The target was a bacterial CREG-like beta-barrel domain-containing protein.

Target sequence: MTSFDEALRALLRSERQGLLSTISLRHPGYPFGSVVPYALFETGEPVLYLSRLAVHTQNLISDPRSSLLVSDSASPEVQPARATLIGTCRSLAGGMQEAARSAFASRHPQSEALALPGFSAFRLQVKEVRWVGGFAAAAWLRGDAVRGS

Starting minibinder: SEELTDEEAEEELRRLLEEIRENFGDIDEDPEEDGYTEEVEEELMGYVREMMNKGLNAAVRFARAMIEYNADDPELMRLFGRVLKKVLQ

Predicted starting complex, target first:
């Protein structure tokens, strides 16, 4: 593991939302961007709690390929530290749904009543990460860099 | 605390409806432009009624989640606003 891996994991733990890019169902082949809150599943991978009626959710059901851009929201700099997590985002198996909702509620307290109709948890299975950590600090990281000990 | 009286919860639902109007536009116009069908509206109405049956506090929590987690989808938010308006009438 590199110092970039540690910085990546720290950024993901400190932030609560990111820019989700999905493949548009309405305009095939075009990217669609949306801002989503996230939590971190036990493996360190992002968990999203999504309404089935939302555009980005319909996109993911059609094509799970996606990315999540997370940036340091507390930084006043024009070029804050940031990471693009590239992978597939799929609905979690039923047995994992409650645990994911619980992790999400701990990061987003207003979602205490977790089994909301039409919502389900999705996990971003990370294939690769583009890390950019300020001046001259950039790398491509393997997807397993999100996993900590 | 999140335990509101029924009166307070109804007031909160009305406040959330106004928040939708302020941030996502006119909930009463251009339903075809939003691209959502009667089937989607009926599904969403079903969700709201399900939560209302559990109590007005449950409906408040659902509305807050809808706004917080779908704020990037103004068409869905306008549809949700129309559904809230119908339920509160």
């Amino acid at each position: 593991m590199t110092s970039f891996d540690e910085a990546l994991r720290a950024l993901l733990r400190s932030e609560r939302q990111g820019l989700l890019s999905t493949i548009s169902l309405r305009h095939p082949g075009y990217p669609f961007g949306s801002v989503v809150p996230y939590a971190l599943f036990e493996t360190g991978e992002p968990v999203l709690y999504l309404s089935r009626l939302a555009v980005h959710t319909q996109n993911l059901i059609s094509d799970p390929r996606s990315s999540l851009l997370v940036s340091d929201s507390a930084s006043p700099e024009v070029q804050p530290a940031r990471a693009t997590l590239i992978g597939t985002c799929r609905s979690l198996a039923g047995g994992m749904q409650e645990a994911a909702r619980s992790a999400f509620a701990s990061r987003h307290p207003q979602s205490e009543a977790l089994a909301l109709p039409g919502f389900s948890a999705f996990r971003l299975q990370v294939k690769e990460v583009r890390w950019v950590g300020g001046f001259a600090a950039a790398a491509w990281l393997r997807g397993d860099a999100v996993r900590g000990s | 605390s999140e335990e509101l009286t029924d009166e307070e919860a109804e007031e909160e639902l009305r406040r959330l409806l106004e928040e939708i109007r302020e941030n996502f536009g006119d909930i009463d116009e251009d339903p075809e432009e939003d691209g959502y069908t009667e089937e989607v509206e009926e599904e969403l109405m079903g969700y709201v009624r399900e939560m209302m049956n559990k109590g007005l506090n449950a409906a408040v929590r659902f509305a807050r989640a809808m706004i917080e987690y779908n704020a990037d989808d103004p068409e869905l938010m306008r549809l949700f606003g129309r559904v809230l308006k119908k339920v509160l009438q």

Every structure and every effect on binding described here was predicted by computation, not measured.

The first candidate was p.Glu2Arg, in a binder loop where the glutamate had no lasting contact with the target. I'd call this swap neutral for predicted binding. The arginine found no partner either, so the starting design remained the reference, meaning the best design so far.

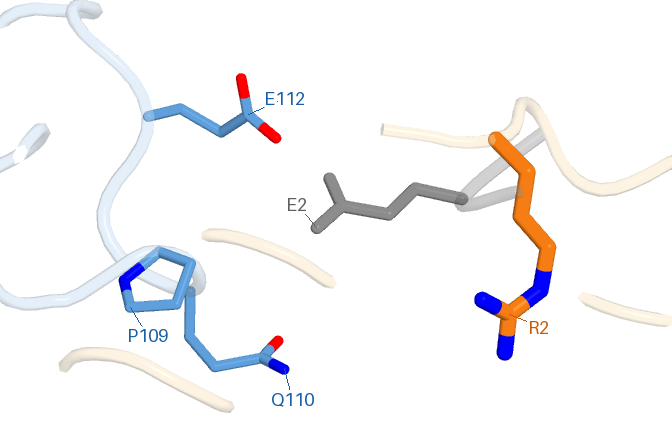
The p.Glu2Arg swap, with the old side chain in gray, the new one in orange, and target Pro109, Gln110 and Glu112 in blue. Dashes in these pictures mark polar contacts in a single prediction; the text follows the consensus of the predictions, so the two can differ.

Next came p.Tyr69Leu in the binder's third helix, where the tyrosine lay against target Pro37, Phe104, Ser111 and Phe119. The modeled complex suggested much tighter binding than in the reference. Leucine kept target Phe104 and Phe119, gave up Pro37 and Ser111, and reached Tyr49. This largely aromatic patch probably suited a compact, nonpolar side chain better than a bulky ring with a hydroxyl. This candidate became the reference.

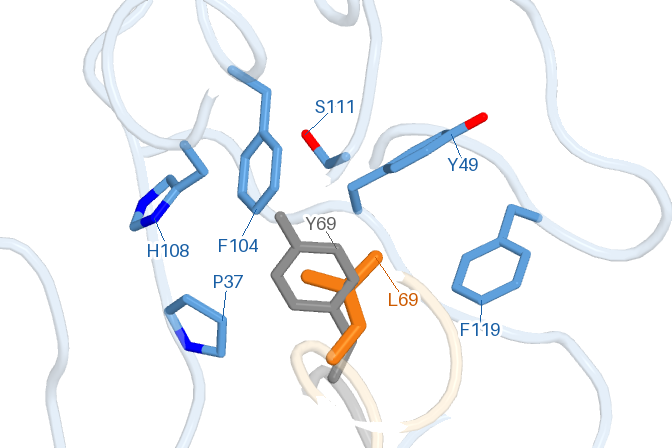
The p.Tyr69Leu swap among target Pro37, Tyr49, Phe104, Ser111 and Phe119.

In p.Asn70Leu+p.Asp72Glu, the original asparagine grazed target Ser51, Ala54 and Phe119. The aspartate, in the following loop, touched target Ser34 and Val35 and hydrogen-bonded to the Val35 backbone. Judged against the reference, the predicted hold was looser. Glutamate preserved those loop contacts, while leucine no longer reached target Phe119. Either side chain may have fitted less comfortably, but the pairing left the cause open.

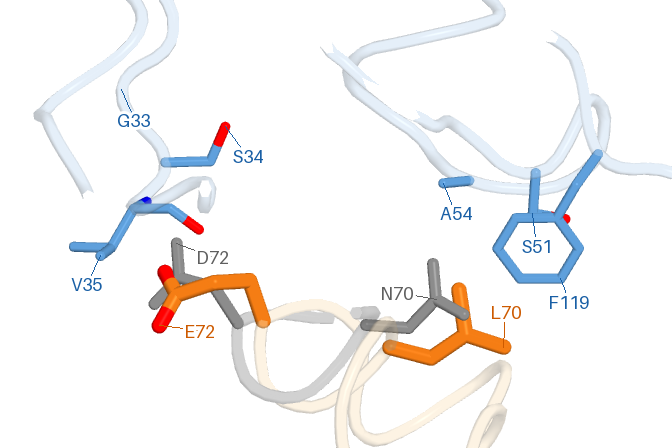
The p.Asn70Leu+p.Asp72Glu swaps with target Ser34, Val35, Ser51, Ala54 and Phe119.

With p.Phe62Tyr, a hydroxyl was added to a third-helix ring that rested on target Leu116, Pro117 and Phe119. On the prediction, I'd call it a winner. Tyrosine retained those neighbors and hydrogen-bonded to the backbone of target Pro117. A proline's backbone carbonyl can accept a bond from a hydroxyl, which likely explained the gain. The swap was carried forward.

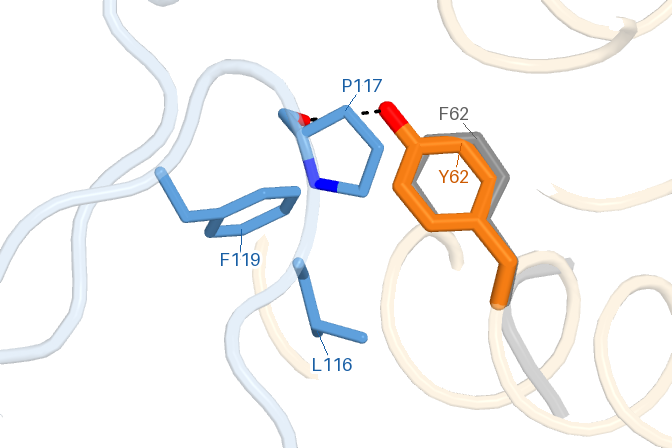
The p.Phe62Tyr swap beside target Leu116, Pro117 and Phe119.

One turn along, p.Met66Leu replaced a methionine that leaned on target Phe119. The model suggested that this loosened binding relative to the reference. Leucine still met that ring, though binder Asp72 lost touch with target Ser34. Perhaps the flexible, unbranched methionine let the helix settle better.

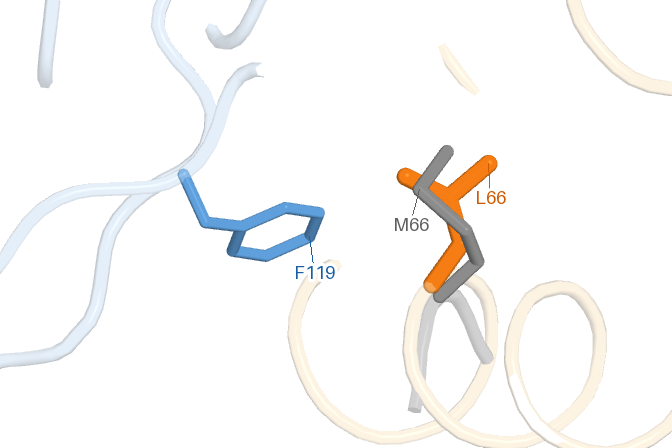
The p.Met66Leu swap next to target Phe119.

On the same helix, p.Glu68Tyr changed a glutamate that touched target Gln110. Against the reference, this candidate's computed hold was firmer. Tyrosine kept that contact and both packed against and hydrogen-bonded to target His108, while binder Ala65 and Leu69 picked up target Ser111. The ring plausibly supplied a broad surface and a well-placed polar tip together. It joined the reference.

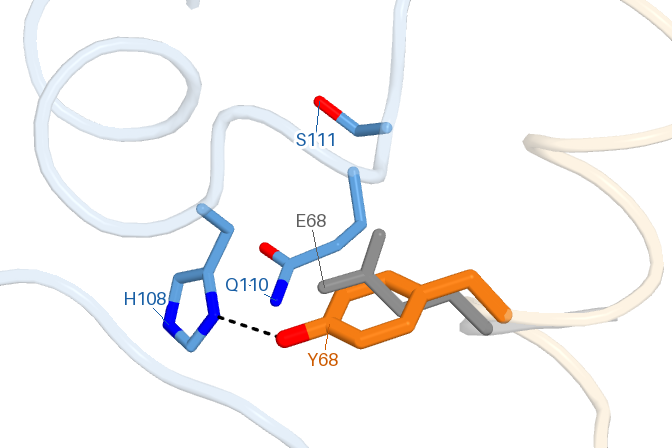
The p.Glu68Tyr swap with target His108, Gln110 and Ser111.

In the binder's second helix, p.Tyr47Gln removed a ring that covered target Pro117 and Gly118. I'd call that a loser for predicted binding. Glutamine reached only the proline, and binder Tyr62 lost its backbone hydrogen bond. A new salt bridge from binder Arg61 to target Glu112 apparently could not make up for the poorer fit around the proline.

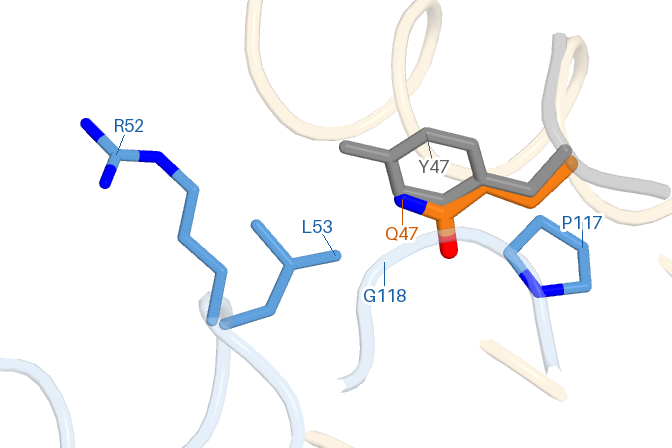
The p.Tyr47Gln swap with target Arg52, Leu53, Pro117 and Gly118.

The p.Ala58Ser candidate altered a third-helix alanine with no consistent target partner. The modeled complex suggested essentially unchanged binding. Serine also stayed out of contact, presumably too distant for its hydroxyl to matter, and the reference stood.

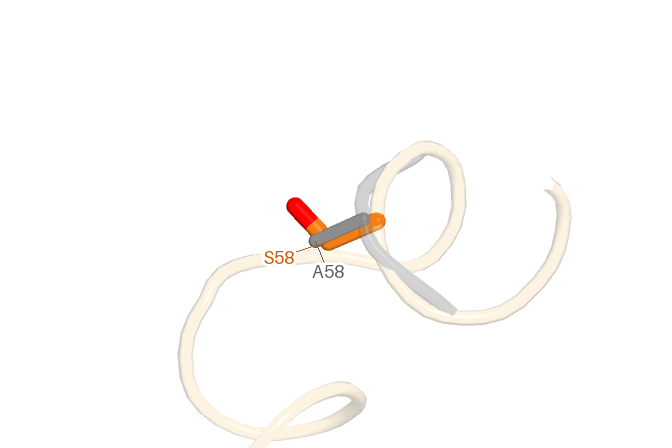
The p.Ala58Ser swap, with no target residue near enough to draw.

Then p.Met51Glu put a charge where a second-helix methionine met target Pro117. Judged against the reference, the predicted hold was neither firmer nor looser. Glutamate still touched the proline, so its methylene groups may have been enough for this contact. The methionine stayed.

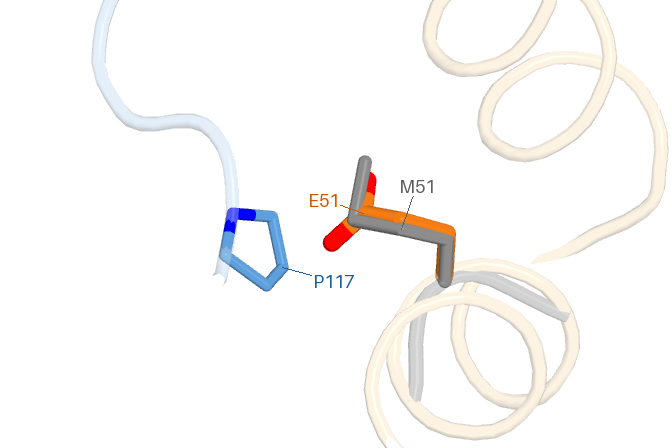
The p.Met51Glu swap beside target Pro117.

The pair p.Asp30Ser+p.Pro31Ile changed two binder loop residues, neither in regular contact with the target. I'd call the pair neutral in the prediction. The replacements did not engage the target either, which probably explained the result, and they were not kept.

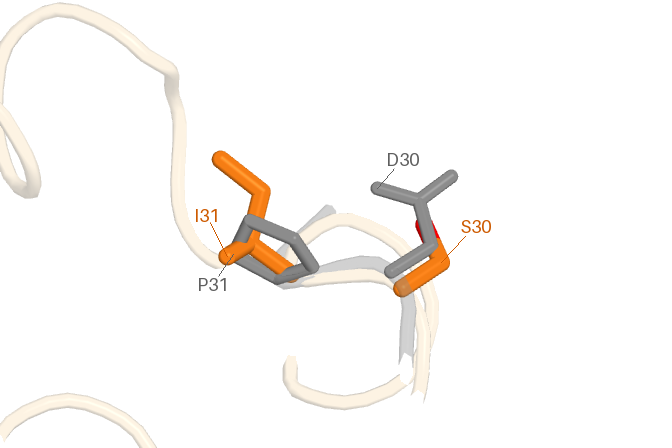
The p.Asp30Ser+p.Pro31Ile swaps, with no target residue within drawing range.

With p.Asn70His+p.Asp72Gln, we returned to the asparagine that brushed target Ser51, Ala54 and Phe119, and the aspartate that sat on target Ser34 and Val35. The model suggested far looser binding than in the reference. Histidine pressed against target Ser51 and Phe119, while glutamine touched Val35 but lost Ser34 and the backbone hydrogen bond. Binder Asp73 also lost its bond to the backbone of target Val55. Losing these polar anchors was a likely cause, though neither swap could be singled out.

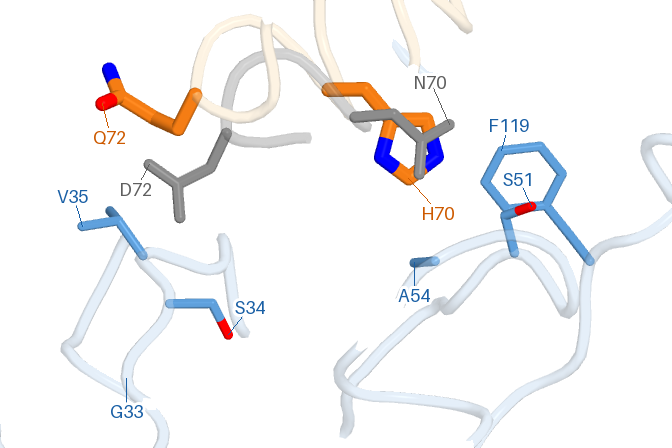
The p.Asn70His+p.Asp72Gln swaps with target Ser34, Val35, Ser51, Ala54 and Phe119.

The p.Asp72Met candidate changed only that aspartate, with its contact to target Ser34 and its bond to Val35. Compared with the reference, its computed hold was much looser. Methionine merely lay against target Val35. It could hardly replace a carboxylate as the partner of a backbone amide, so I'd infer that the hydrogen bond mattered greatly.

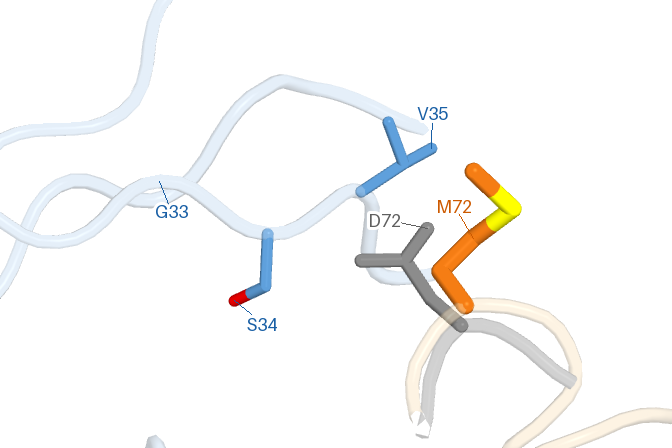
The p.Asp72Met swap alongside target Gly33, Ser34 and Val35.

Back in the second helix, p.Glu50Met replaced another neighbor of target Pro117. For predicted binding, I'd call it a draw. Methionine made the same contact, suggesting that charge counted for little here, and the reference kept its glutamate.

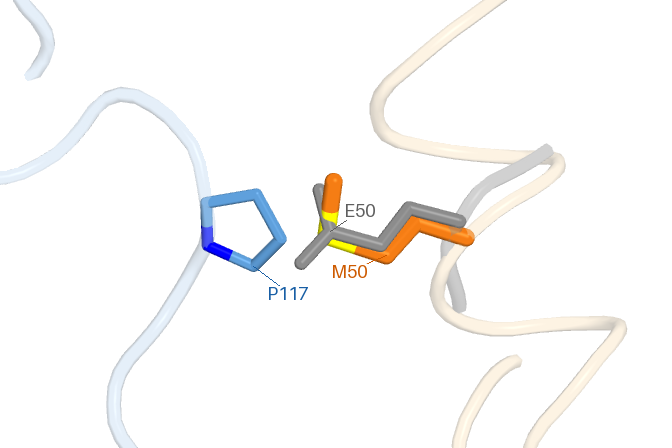
The p.Glu50Met swap next to target Pro117.

In the fourth helix, p.Leu76Met exchanged a leucine nestled against target Leu53 and Ala54. The modeled complex pointed to weaker binding than in the reference. Methionine kept only Leu53. Some contacts formed elsewhere, but the losses included binder Tyr62's hydrogen bond and binder Asp72's contact with target Ser34. The branched leucine may have helped seat the wider interface.

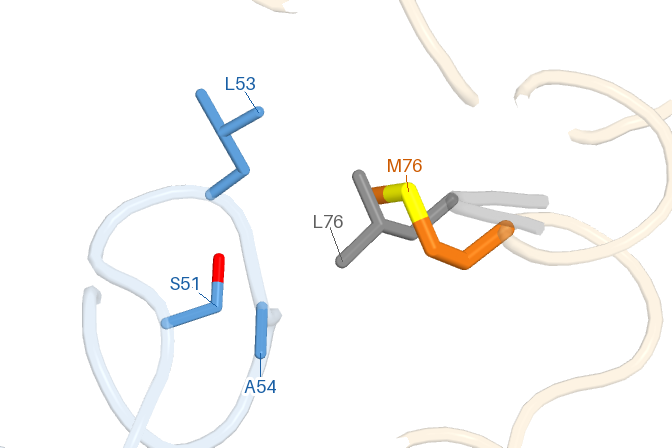
The p.Leu76Met swap with target Ser51, Leu53 and Ala54.

Next, p.Leu69Arg replaced the leucine surrounded by target Tyr49, Phe104, Ser111 and Phe119. Judged against the reference, the predicted hold was far looser. Arginine still reached the aromatic rings, but both it and binder Ala65 were out of contact with target Ser111. Burying a long, charged side chain without an acidic partner was probably costly.

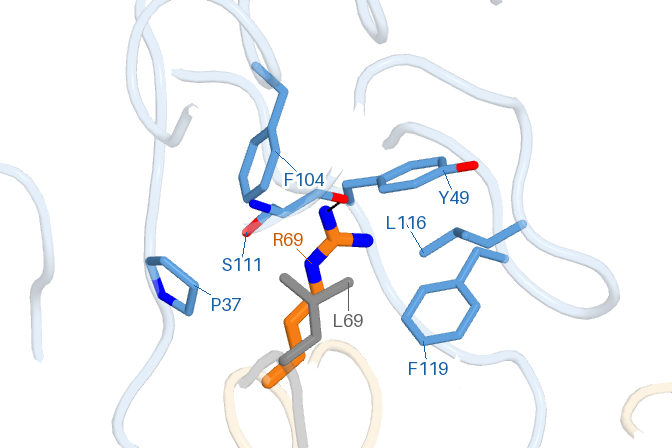
The p.Leu69Arg swap among target Tyr49, Phe104, Ser111 and Phe119.

The p.Leu69Phe+p.Asp72Leu candidate changed the leucine in that same aromatic patch along with the aspartate bonded to target Val35. I'd call it a heavy loser in the model. Phenylalanine kept the patch contacts and added target Pro37, while binder Leu72 touched target Val35 without the hydrogen bond or the Ser34 contact. The resemblance to p.Asp72Met suggested that the loop swap could suffice to explain the drop, leaving phenylalanine's own effect unknown.

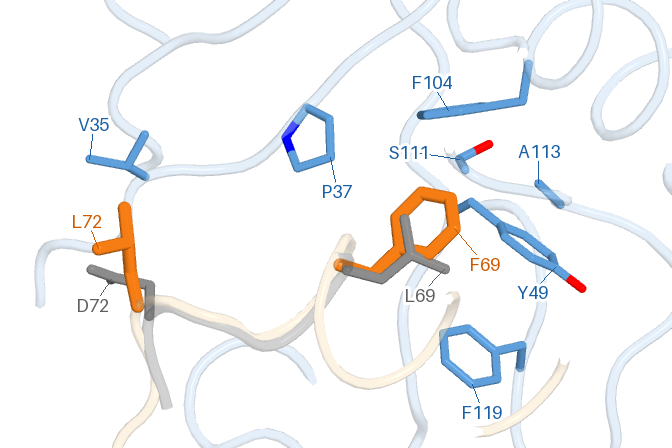
The p.Leu69Phe+p.Asp72Leu swaps with target Val35, Pro37, Tyr49, Phe104 and Phe119.

In p.Val40Gln+p.Asn70Ser, the original second-helix valine rested on target Leu53, and the asparagine skimmed target Ser51, Ala54 and Phe119. The modeled complex suggested that the pair tightened binding over the reference. Glutamine stayed on target Leu53, and serine lightly touched Ser51 and Phe119. Binder Tyr36 gained a hydrogen bond to the backbone of target Leu53, and binder Glu43 packed against target Arg52. A smaller side chain at binder position 70, a longer one at 40, or both may have improved the fit along this target loop. Both swaps entered the reference.

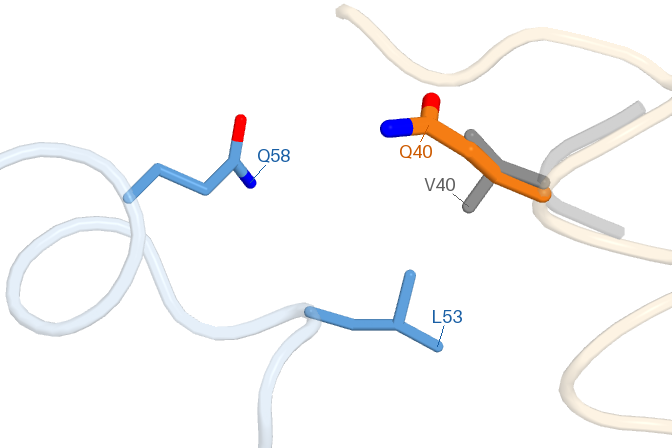
The p.Val40Gln swap with target Leu53 and Gln58.

The p.Tyr62Asn candidate shortened the side chain that lay across target Leu116, Pro117 and Phe119 and bonded to the proline's backbone. Against the reference, its expected hold was looser. Asparagine instead hydrogen-bonded to the backbone of target Ala113, Ala115 and Leu116 and touched Leu114. Binder Glu50 and Met51 lost target Pro117, and binder Arg61 lost target Glu112. The new bonds seemingly did not repay the lost packing.

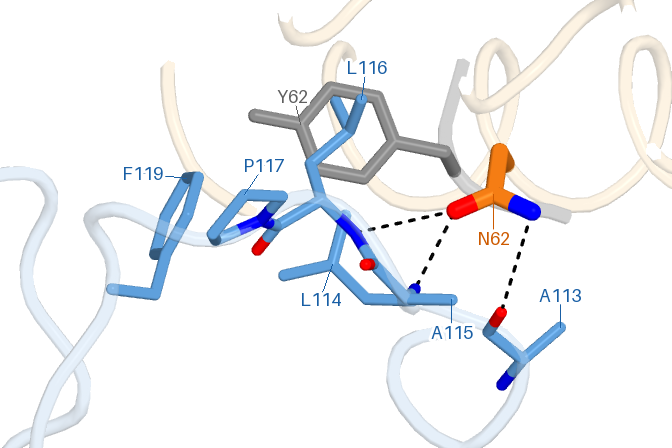
The p.Tyr62Asn swap with target Ala113 through Pro117, and Phe119.

The best design overall carried p.Val40Gln+p.Phe62Tyr+p.Glu68Tyr+p.Tyr69Leu+p.Asn70Ser. It was predicted to bind far better than the start, with a confidently modeled interface.

Its sequence: SEELTDEEAEEELRRLLEEIRENFGDIDEDPEEDGYTEEQEEELMGYVREMMNKGLNAAVRYARAMIYLSADDPELMRLFGRVLKKVLQ

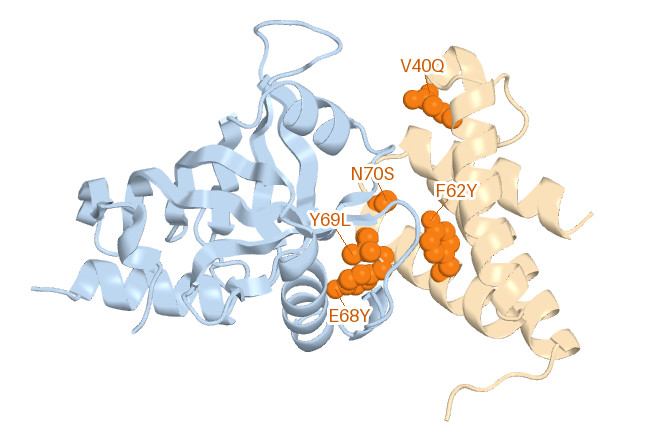
The whole final complex, with the target in pale blue, the binder in pale orange, and side chains that differ from the start as orange spheres.

So what did this target want from a binder? Above all, the predictions favored a compact, nonpolar leucine at binder position 69, facing target Tyr49, Phe104 and Phe119, and an aspartate at binder position 72, bonded to the backbone of target Val35. They favored tyrosines at binder positions 62 and 68, which combined packing with hydrogen bonds to target Pro117 and His108, respectively. Binder Tyr47, Met66 and Leu76 supplied supporting packing, and Gln40 and Ser70 were favored as a pair. Binder positions 2, 30, 31, 50, 51 and 58 were indifferent to the swaps tried.

The predictions argued against tyrosine or arginine at binder position 69, against giving up the aspartate at 72, and against trading the rings at 47 and 62 for amides. Even exchanging methionine and leucine at 66 or 76 weakened modeled binding, suggesting that shape mattered there as well as hydrophobicity.